# A nanobody against ribosome-binding factor A

The target is ribosome-binding factor A: MGVDRFPRMRRVNAIVWEVLAAEVHGLSDPRLSGVTITGVETSPDLRRAVVFFSSADMGRLEETGEGLASAAGRLQALLASQVRLKYTPRLEFRPDRGVIAGMKIEDLLMGAPTPGPGGGE

The starting nanobody, numbered sequentially rather than by an antibody scheme: EVQLVESGGGLVQPGGSLRLSCAASGFDLEYYEMSWVRQAPGKGLEWVSYISRIFNTTNYADSVKGRFTISRDNSKNTLYLQMNSLRAEDTASYYCARLIPGHGLADVWGQGTLVTVSS

The predicted pose of the binder on its target:
């Protein structure tokens, strides 16, 4: 399998992710209790970033998204103060549908985690 | 049910072009990083191309850079690989792959579509 050939954008995404993951846990908004930042994708021009999130409580996923949207300006300001990018990207928060779908699949499989004889790929 | 189905392969002369399609069902393509991977006869898997889930940031193997273009149409839930200036060494079965977010490991694969580049 080939390796990642876009190290600049992968590094940018990691920097933005690291700052936001740390800073979101410092926010006092109770809607953000249990939030996890699961990924960041920054546009190549550095002007926009989509920040994916999940919640320990899936019943509060909409509430968590509202809390993140309410905090977006503060999180962007914190990001601007901590990173050395040409532009500070505008933040958009979206639920991470891939992570959410995977969690549901795991919940369905919890009763039979080991397949029968000859299981596997 | 989660599926990927490739199509568009065939026999083509060197210098020719083909466009591969990968139809996704059972999930929304827009939430996943995607790749094309190929396997030449008798050889191992070779990564070909990658596209990110939101901004369509792309990356290519050196062997295809400048000749191949990955793209997607989220409204049709379909991934594409435009292949131009085809060479005999591009002969392979081509697979699309859905990547686990943030890991770069494939968790869903298609059945593949055969591309044969021959005079």
């Amino acid at each position: 399998m080939g390796v990642d050939r876009f190290p600049r954008m992968r590094r940018v995404n990691a920097i933005v992710w690291e700052v936001l993951a740390a800073e979101v846990h410092g926010l006092s908004d109770p809607r953000l209790s249990g939030v996890t930042i699961t990924g960041v994708e920054t546009s190549p021009d550095l002007r926009r970033a989509v920040v994916f999130f999940s919640s320990a409580d899936m019943g509060r996923l909409e509430e968590t998204g509202e809390g993140l949207a309410s905090a977006a300006g503060r999180l962007q300001a914190l990001l601007a103060s901590q990173v050395r990018l040409k532009y500070t990207p505008r933040l958009e928060f979206r639920p991470d549908r891939g992570v959410i779908a995977g969690m549901k699949i795991e919940d369905l499989l919890m009763g039979a985690p080991t397949p029968g004889p000859g299981g596997g790929e | 049910e989660v599926q990927l189905v490739e199509s568009g392969g065939g026999l083509v002369q060197p210098g020719g072009s083909l466009r591969l399609s990968c139809a996704a069902s059972g999930f929304d393509l827009e939430y996943y990083e995607m790749s094309w991977v190929r396997q030449a006869p008798g050889k191992g898997l070779e990564w070909v191309s990658y596209i990110s889930r939101i901004f369509n940031t792309t990356n290519y193997a050196d062997s295809v850079k400048g000749r191949f273009t990955i793209s997607r149409d989220n409204s049709k839930n379909t991934l594409y690989l435009q292949m131009n200036s085809l060479r005999a060494e591009d002969t392979a079965s081509y697979y699309c792959a859905r990547l686990i977010p943030g890991h770069g490991l494939a968790d869903v694969w298609g059945q593949g579509t055969l591309v044969t580049v021959s005079s």

All structures and binding outcomes here are computed predictions, and none has been tested by experiment.

## CDR1, CDR2 and the strand around target Glu41

The first trial makes I54Y in CDR2, and honestly, the prediction looks like a step backward. Binder Ile54 rests against target Glu41, Val50 and Phe52 and has a backbone hydrogen bond to Glu41. The tyrosine variant has no reliable pose, so I can only infer that its ring is too bulky for this spot. The starting design remains the incumbent.

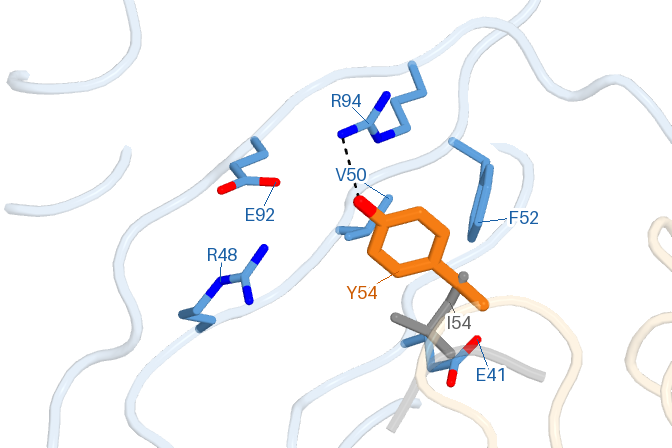
I54Y beside target Glu41, Val50 and Phe52, with the old side chain gray, the new one orange and target residues blue. These views use one predicted model apiece and draw its polar contacts as dashes; the text goes by what most predictions agree on, which may be fewer bonds.

With S52R, the nanobody is predicted to bind worse. Binder Ser52 hydrogen-bonds to target Glu41. Arginine could in principle pair with that carboxylate, but no convincing complex emerges, perhaps because the long side chain overshoots a partner that serine already reaches.

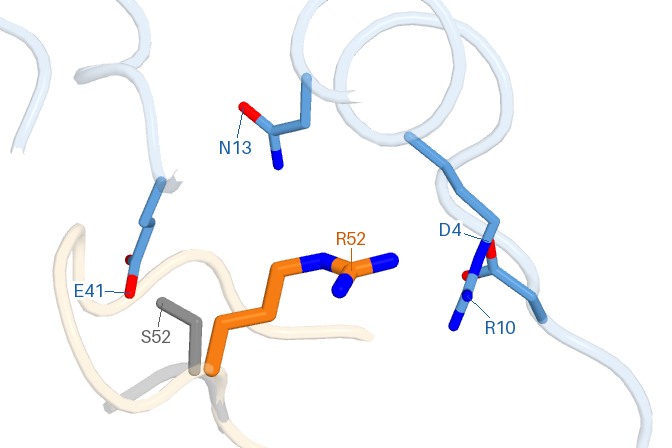
S52R laid onto the earlier pose, near target Arg10, Asn13 and Glu41.

Y31F/Y32K/S52D/R53G weakens predicted binding. In the incumbent, Tyr31 and Tyr32 lean on target Arg97 and Gly98 respectively, while Arg53 touches target Phe52 and forms a salt bridge with Asp96. The variant cannot be placed with confidence. Losing that bridge or putting an acid beside target Glu41 could each contribute.

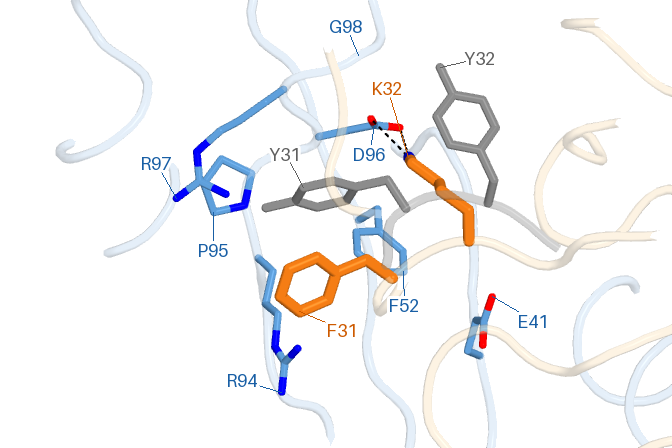
Y31F and Y32K near target Asp96, Arg97 and Gly98.

The binder with Y32V/I54L/F55V/T58V is expected to bind less avidly than the incumbent. Binder Phe55 spreads across target Glu41, Thr42, Ser43, Arg48 and Val50, an area valine could hardly cover, while binder Thr58 has no steady contact. With the new pose unresolved and positions 32 and 54 also altered, the missing ring is only a suspect.

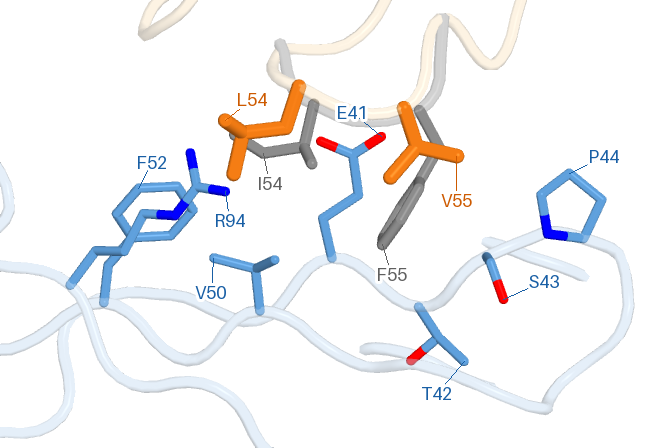
F55V and I54L laid onto the earlier pose, against target Glu41, Thr42, Val50 and Phe52.

Next is Y31E/S52T/F55A/T58I, probably looser than the incumbent according to the prediction. No dependable pose results. Alanine removes the broad ring of binder Phe55, and whatever attraction the new Glu31 has for target Arg97 apparently fails to rescue the combination.

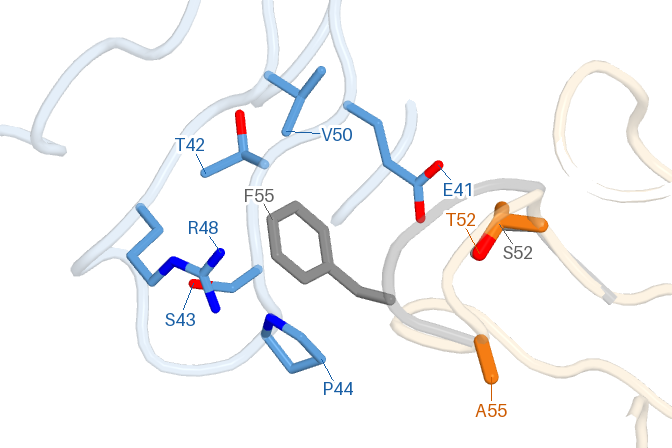
F55A and S52T laid onto the earlier pose, by target Glu41, Ser43, Arg48 and Val50.

The S52P/R53E mutant looks like a setback in the modelling. Its placement is uncertain, but the chemistry suggests two costs. Proline lacks the hydroxyl that serine offers target Glu41, and glutamate puts a like charge where binder Arg53 paired with target Asp96.

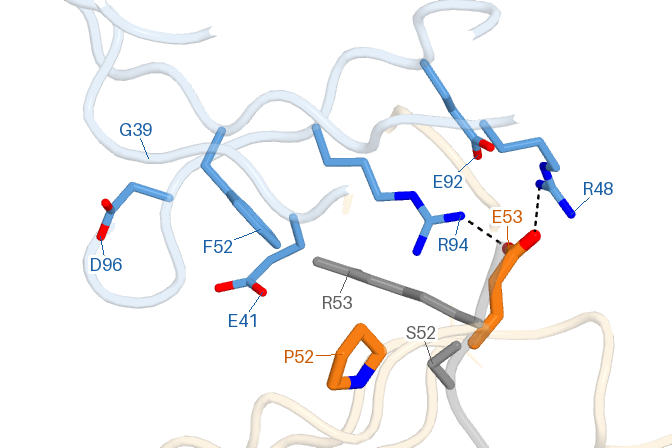
R53E and S52P near target Glu41, Phe52 and Asp96.

As for Y32M/R53W, it is computed to bind worse. Tryptophan might lie against target Phe52 but cannot keep the salt bridge to Asp96, and methionine replaces the ring resting on target Gly98. Without a trustworthy complex, I cannot separate the two effects.

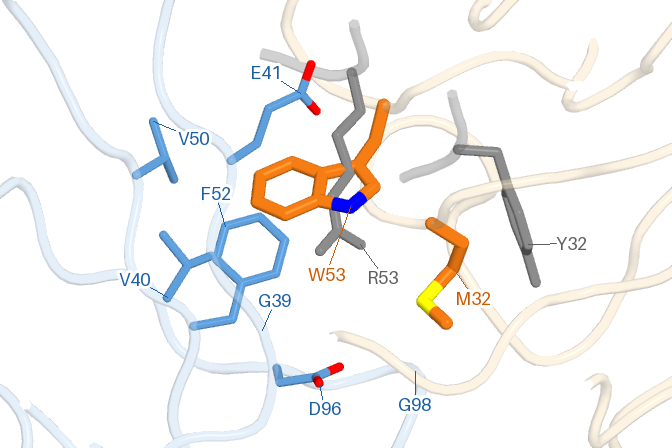
R53W and Y32M near target Phe52, Asp96 and Gly98.

S52I/R53W/I54V/F55Y lowers the predicted affinity. All four original residues hydrogen-bond to target Glu41, those at 53 to 55 through backbone bonds. Such bonds can survive substitution if the loop keeps its shape, so the lack of a settled pose may mean this much change disturbs it.

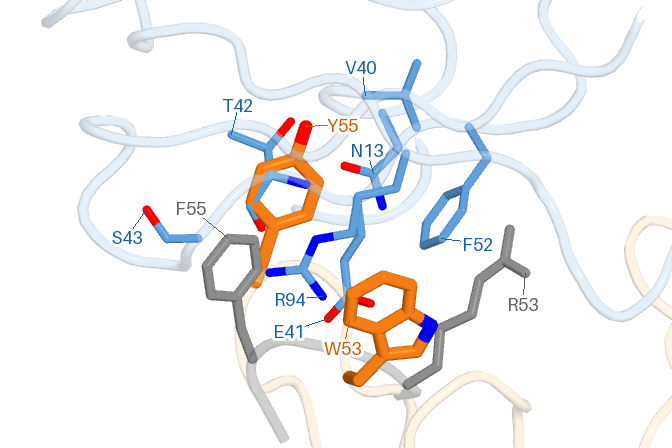
F55Y and R53W laid onto the earlier pose, by target Glu41, Thr42, Ser43 and Phe52.

## The target's N-terminal segment and the CDR1 edge

The next trial is N59D, and frankly, the prediction looks like an improvement. Binder Asn59 lies against target Phe6, whereas Asp59, in a shifted pose, lies against Pro7. This stretch of the target carries Arg5, Arg8 and Arg10, so a negative charge plausibly suits it, although Asp59 shows no salt bridge. N59D is carried forward as the new incumbent.

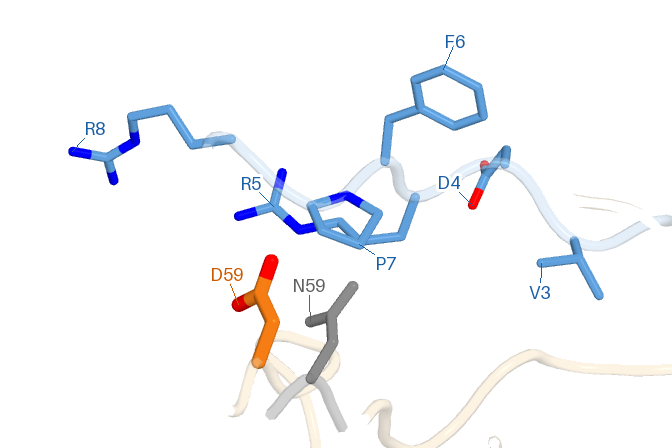
N59D beside target Arg5, Phe6, Pro7 and Arg8.

The binder with Y32I/E33W/I54L/P101I is expected to bind far less avidly than this incumbent. Binder Glu33 forms a salt bridge with target Arg10, and binder Pro101 sits on target Gly98 and Val99. No credible pose survives. Trading the acid for a bulky neutral ring is a likely cost, though the trial does not isolate it.

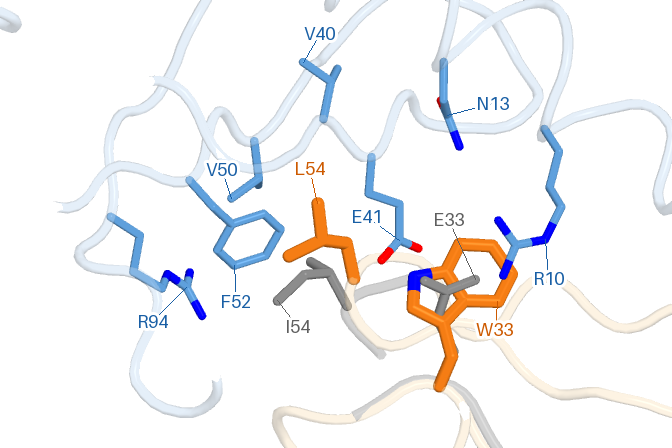
I54L and E33W laid onto the earlier pose, near target Arg10, Glu41 and Phe52.

Y31G/Y50F/F55L/L105I comes out of the calculation as probably much looser. Binder Tyr31 both touches and hydrogen-bonds to target Arg97, binder Tyr50 meets target Pro7, and binder Leu105 has no lasting contact. The variant has no clear placement, and removing the rings at both 31 and 55 may sacrifice too much surface.

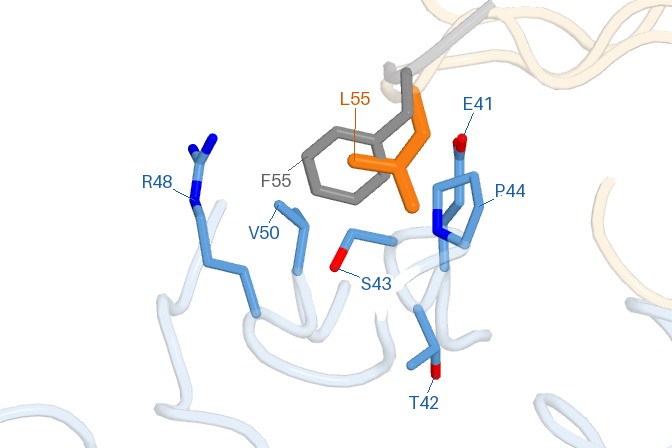
F55L laid onto the earlier pose, against target Glu41, Thr42, Ser43, Arg48 and Val50.

Y32I on its own looks like a step backward in the prediction. Binder Tyr32 rests on target Gly98, which isoleucine only grazes. The pose shifts, and binder Ser52 loses its packing against target Glu41. A flat ring may reach the exposed backbone at a glycine better than a short, branched side chain does.

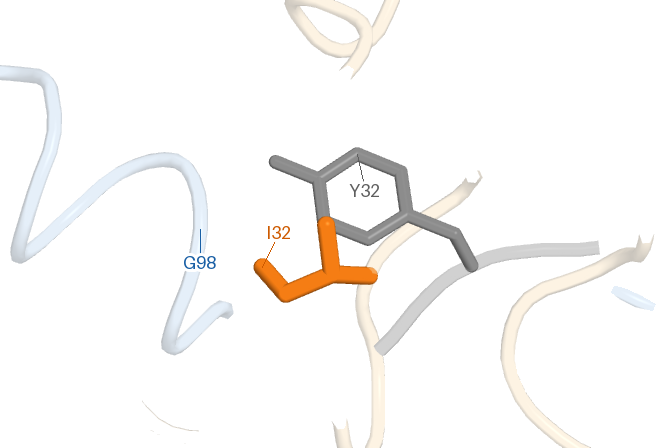
Y32I beside target Gly98.

## CDR3 and the helix bearing target Arg10 and Trp17

Here is the result for R53A/G102I/G104P/L105D: it is predicted to bind far better. Binder Gly102 only brushed the target, but Ile102 packs against target Trp17 and Gly39, giving the indole a hydrophobic partner. The pose shifts so that binder Leu99 contacts target Arg10 and binder Ile100 gains a backbone hydrogen bond to it. The binder's Pro104 skims target Phe6 and Arg10 and may stiffen the loop, while its Asp105 makes no steady contact.

There are losses too. Binder Ala53 keeps the backbone bond to target Glu41 but gives up Phe52 and the Asp96 salt bridge, and binder Pro101 leaves target Val99. The bridge is therefore dispensable here, which cautions against blaming earlier results on its loss. Ile102 is an appealing explanation, but the credit belongs to the set, and all four mutations enter the incumbent.

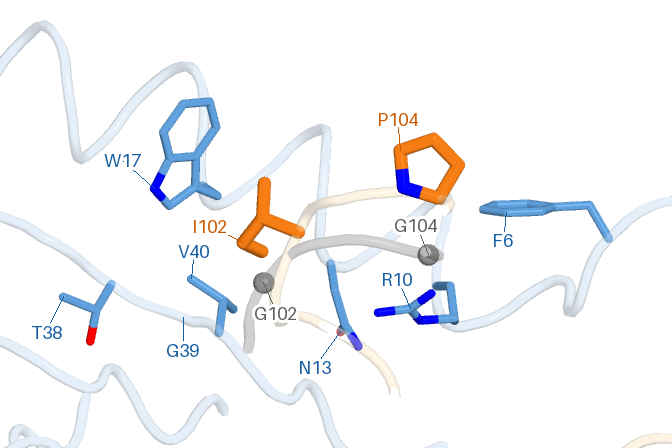
G102I and G104P, with the old binder laid onto the new pose, near target Phe6, Arg10, Trp17 and Gly39.

I102Y greatly weakens modelled binding. Tyrosine keeps target Trp17 and Gly39, adds Asn13 and Ala14, and hydrogen-bonds to the Val40 backbone, while binder Pro104 settles onto target Phe6. These richer contacts do not explain the result. The pose shifts, so accommodating the ring may carry a cost. Ile102 stays.

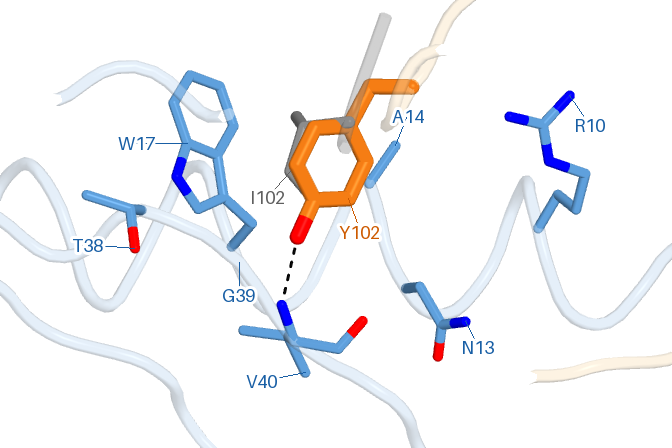
I102Y among target Asn13, Ala14, Trp17, Gly39 and Val40.

## CDR2 and its flanking loops

The binder with Y31F/Y50R/A53P/D59G is expected to bind much less avidly than the incumbent. By now binder Tyr50 lies across target Pro7 and Arg10, and binder Asp59 touches Pro7 and hydrogen-bonds to the backbone of target Arg8. The variant docks unconvincingly. Adding a positive charge and removing an acid beside this basic segment seems unfavorable, and proline could also distort CDR2.

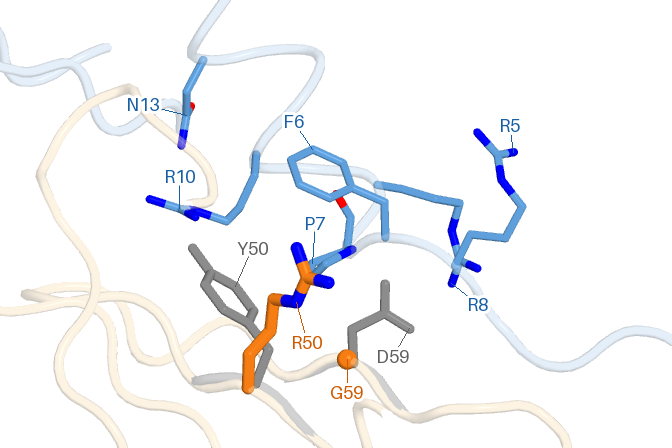
Y50R and D59G laid onto the earlier pose, near target Pro7, Arg8 and Arg10.

F55K is predicted to be much looser than the incumbent. Binder Phe55 covers the target from Glu41 through Pro44, plus Arg48 and Val50, and no reliable pose remains with lysine. A flexible, charged chain presumably cannot replace that broad packing, even with target Glu41 nearby.

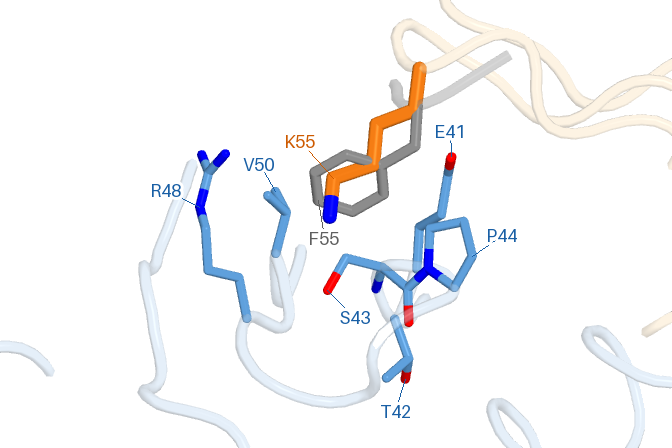
F55K laid onto the earlier pose, by target Glu41, Pro44, Arg48 and Val50.

The Y31F/A106P mutant looks like a step forward in the modelling. Binder Phe31 packs against target Arg97 as tyrosine did, and binder position 106 has no steady contact before or after. The pose shifts, but the contacts offer no clear explanation, though proline might help preorganize CDR3. Both mutations join the incumbent.

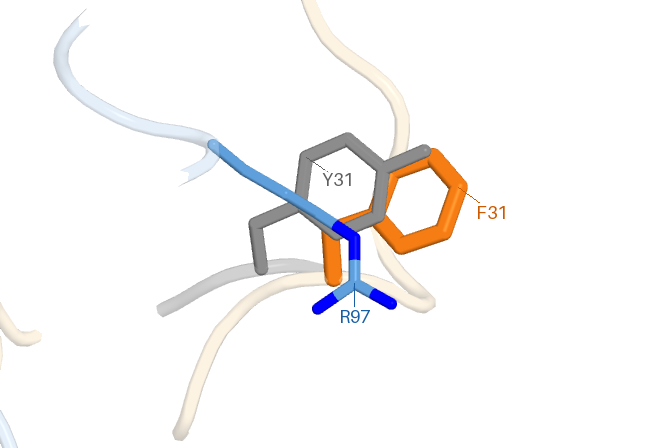
Y31F beside target Arg97.

With Y32R/Y50K, the nanobody is computed to bind far worse. Binder Tyr32 now only grazes target Ala101, whereas binder Tyr50 still covers target Pro7 and Arg10. The variant's pose is unresolved. Lysine at 50 would face a positive charge, as arginine would have earlier, but neither substitution is tested alone.

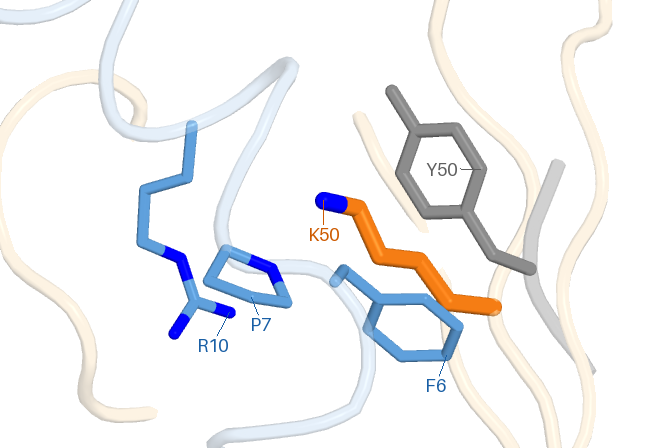
Y50K near target Phe6, Pro7 and Arg10.

## The whole interface

The best design carries Y31F/R53A/N59D/G102I/G104P/L105D/A106P. Its interface is confidently modelled, and it is predicted to bind far better than the starting nanobody.

Its sequence is: EVQLVESGGGLVQPGGSLRLSCAASGFDLEFYEMSWVRQAPGKGLEWVSYISAIFNTTDYADSVKGRFTISRDNSKNTLYLQMNSLRAEDTASYYCARLIPIHPDPDVWGQGTLVTVSS

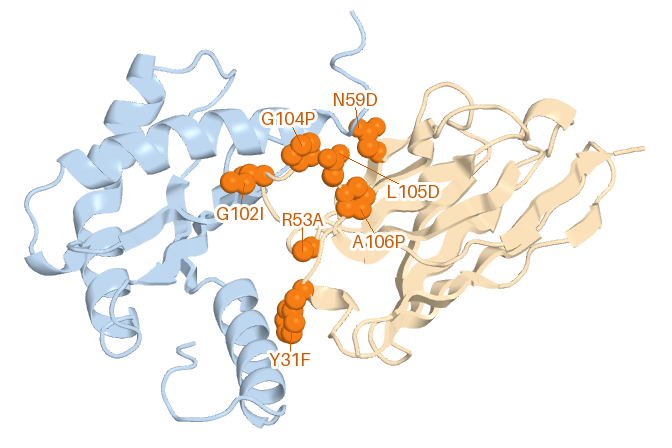
The final complex, with the target pale blue, the binder pale orange and side chains that differ from the start as orange spheres.

Along the strand around target Glu41, the predictions favor a small hydrogen-bonding serine at binder position 52, isoleucine at 54 and a broad phenyl ring at 55, with backbone hydrogen bonds from 53 to 55. Alanine suffices at 53, at least alongside the altered CDR3.

Against the target's basic N-terminal region, they favor acids at binder positions 33 and 59 and tyrosine at 50. Target Arg10 is a focus, meeting the binder's Glu33, Tyr50 and Leu99 and making backbone hydrogen bonds with its Ile100 and His103. The preferred CDR3 also places a medium-sized aliphatic residue at 102 against target Trp17, while CDR1 keeps aromatic rings at 31 and 32.

The predictions argue against arginine at binder position 52, tyrosine at 54 or 102, lysine at 55 and isoleucine at 32. Less directly, they also disfavor a positive charge at 50 and removal of the acids at 33 and 59.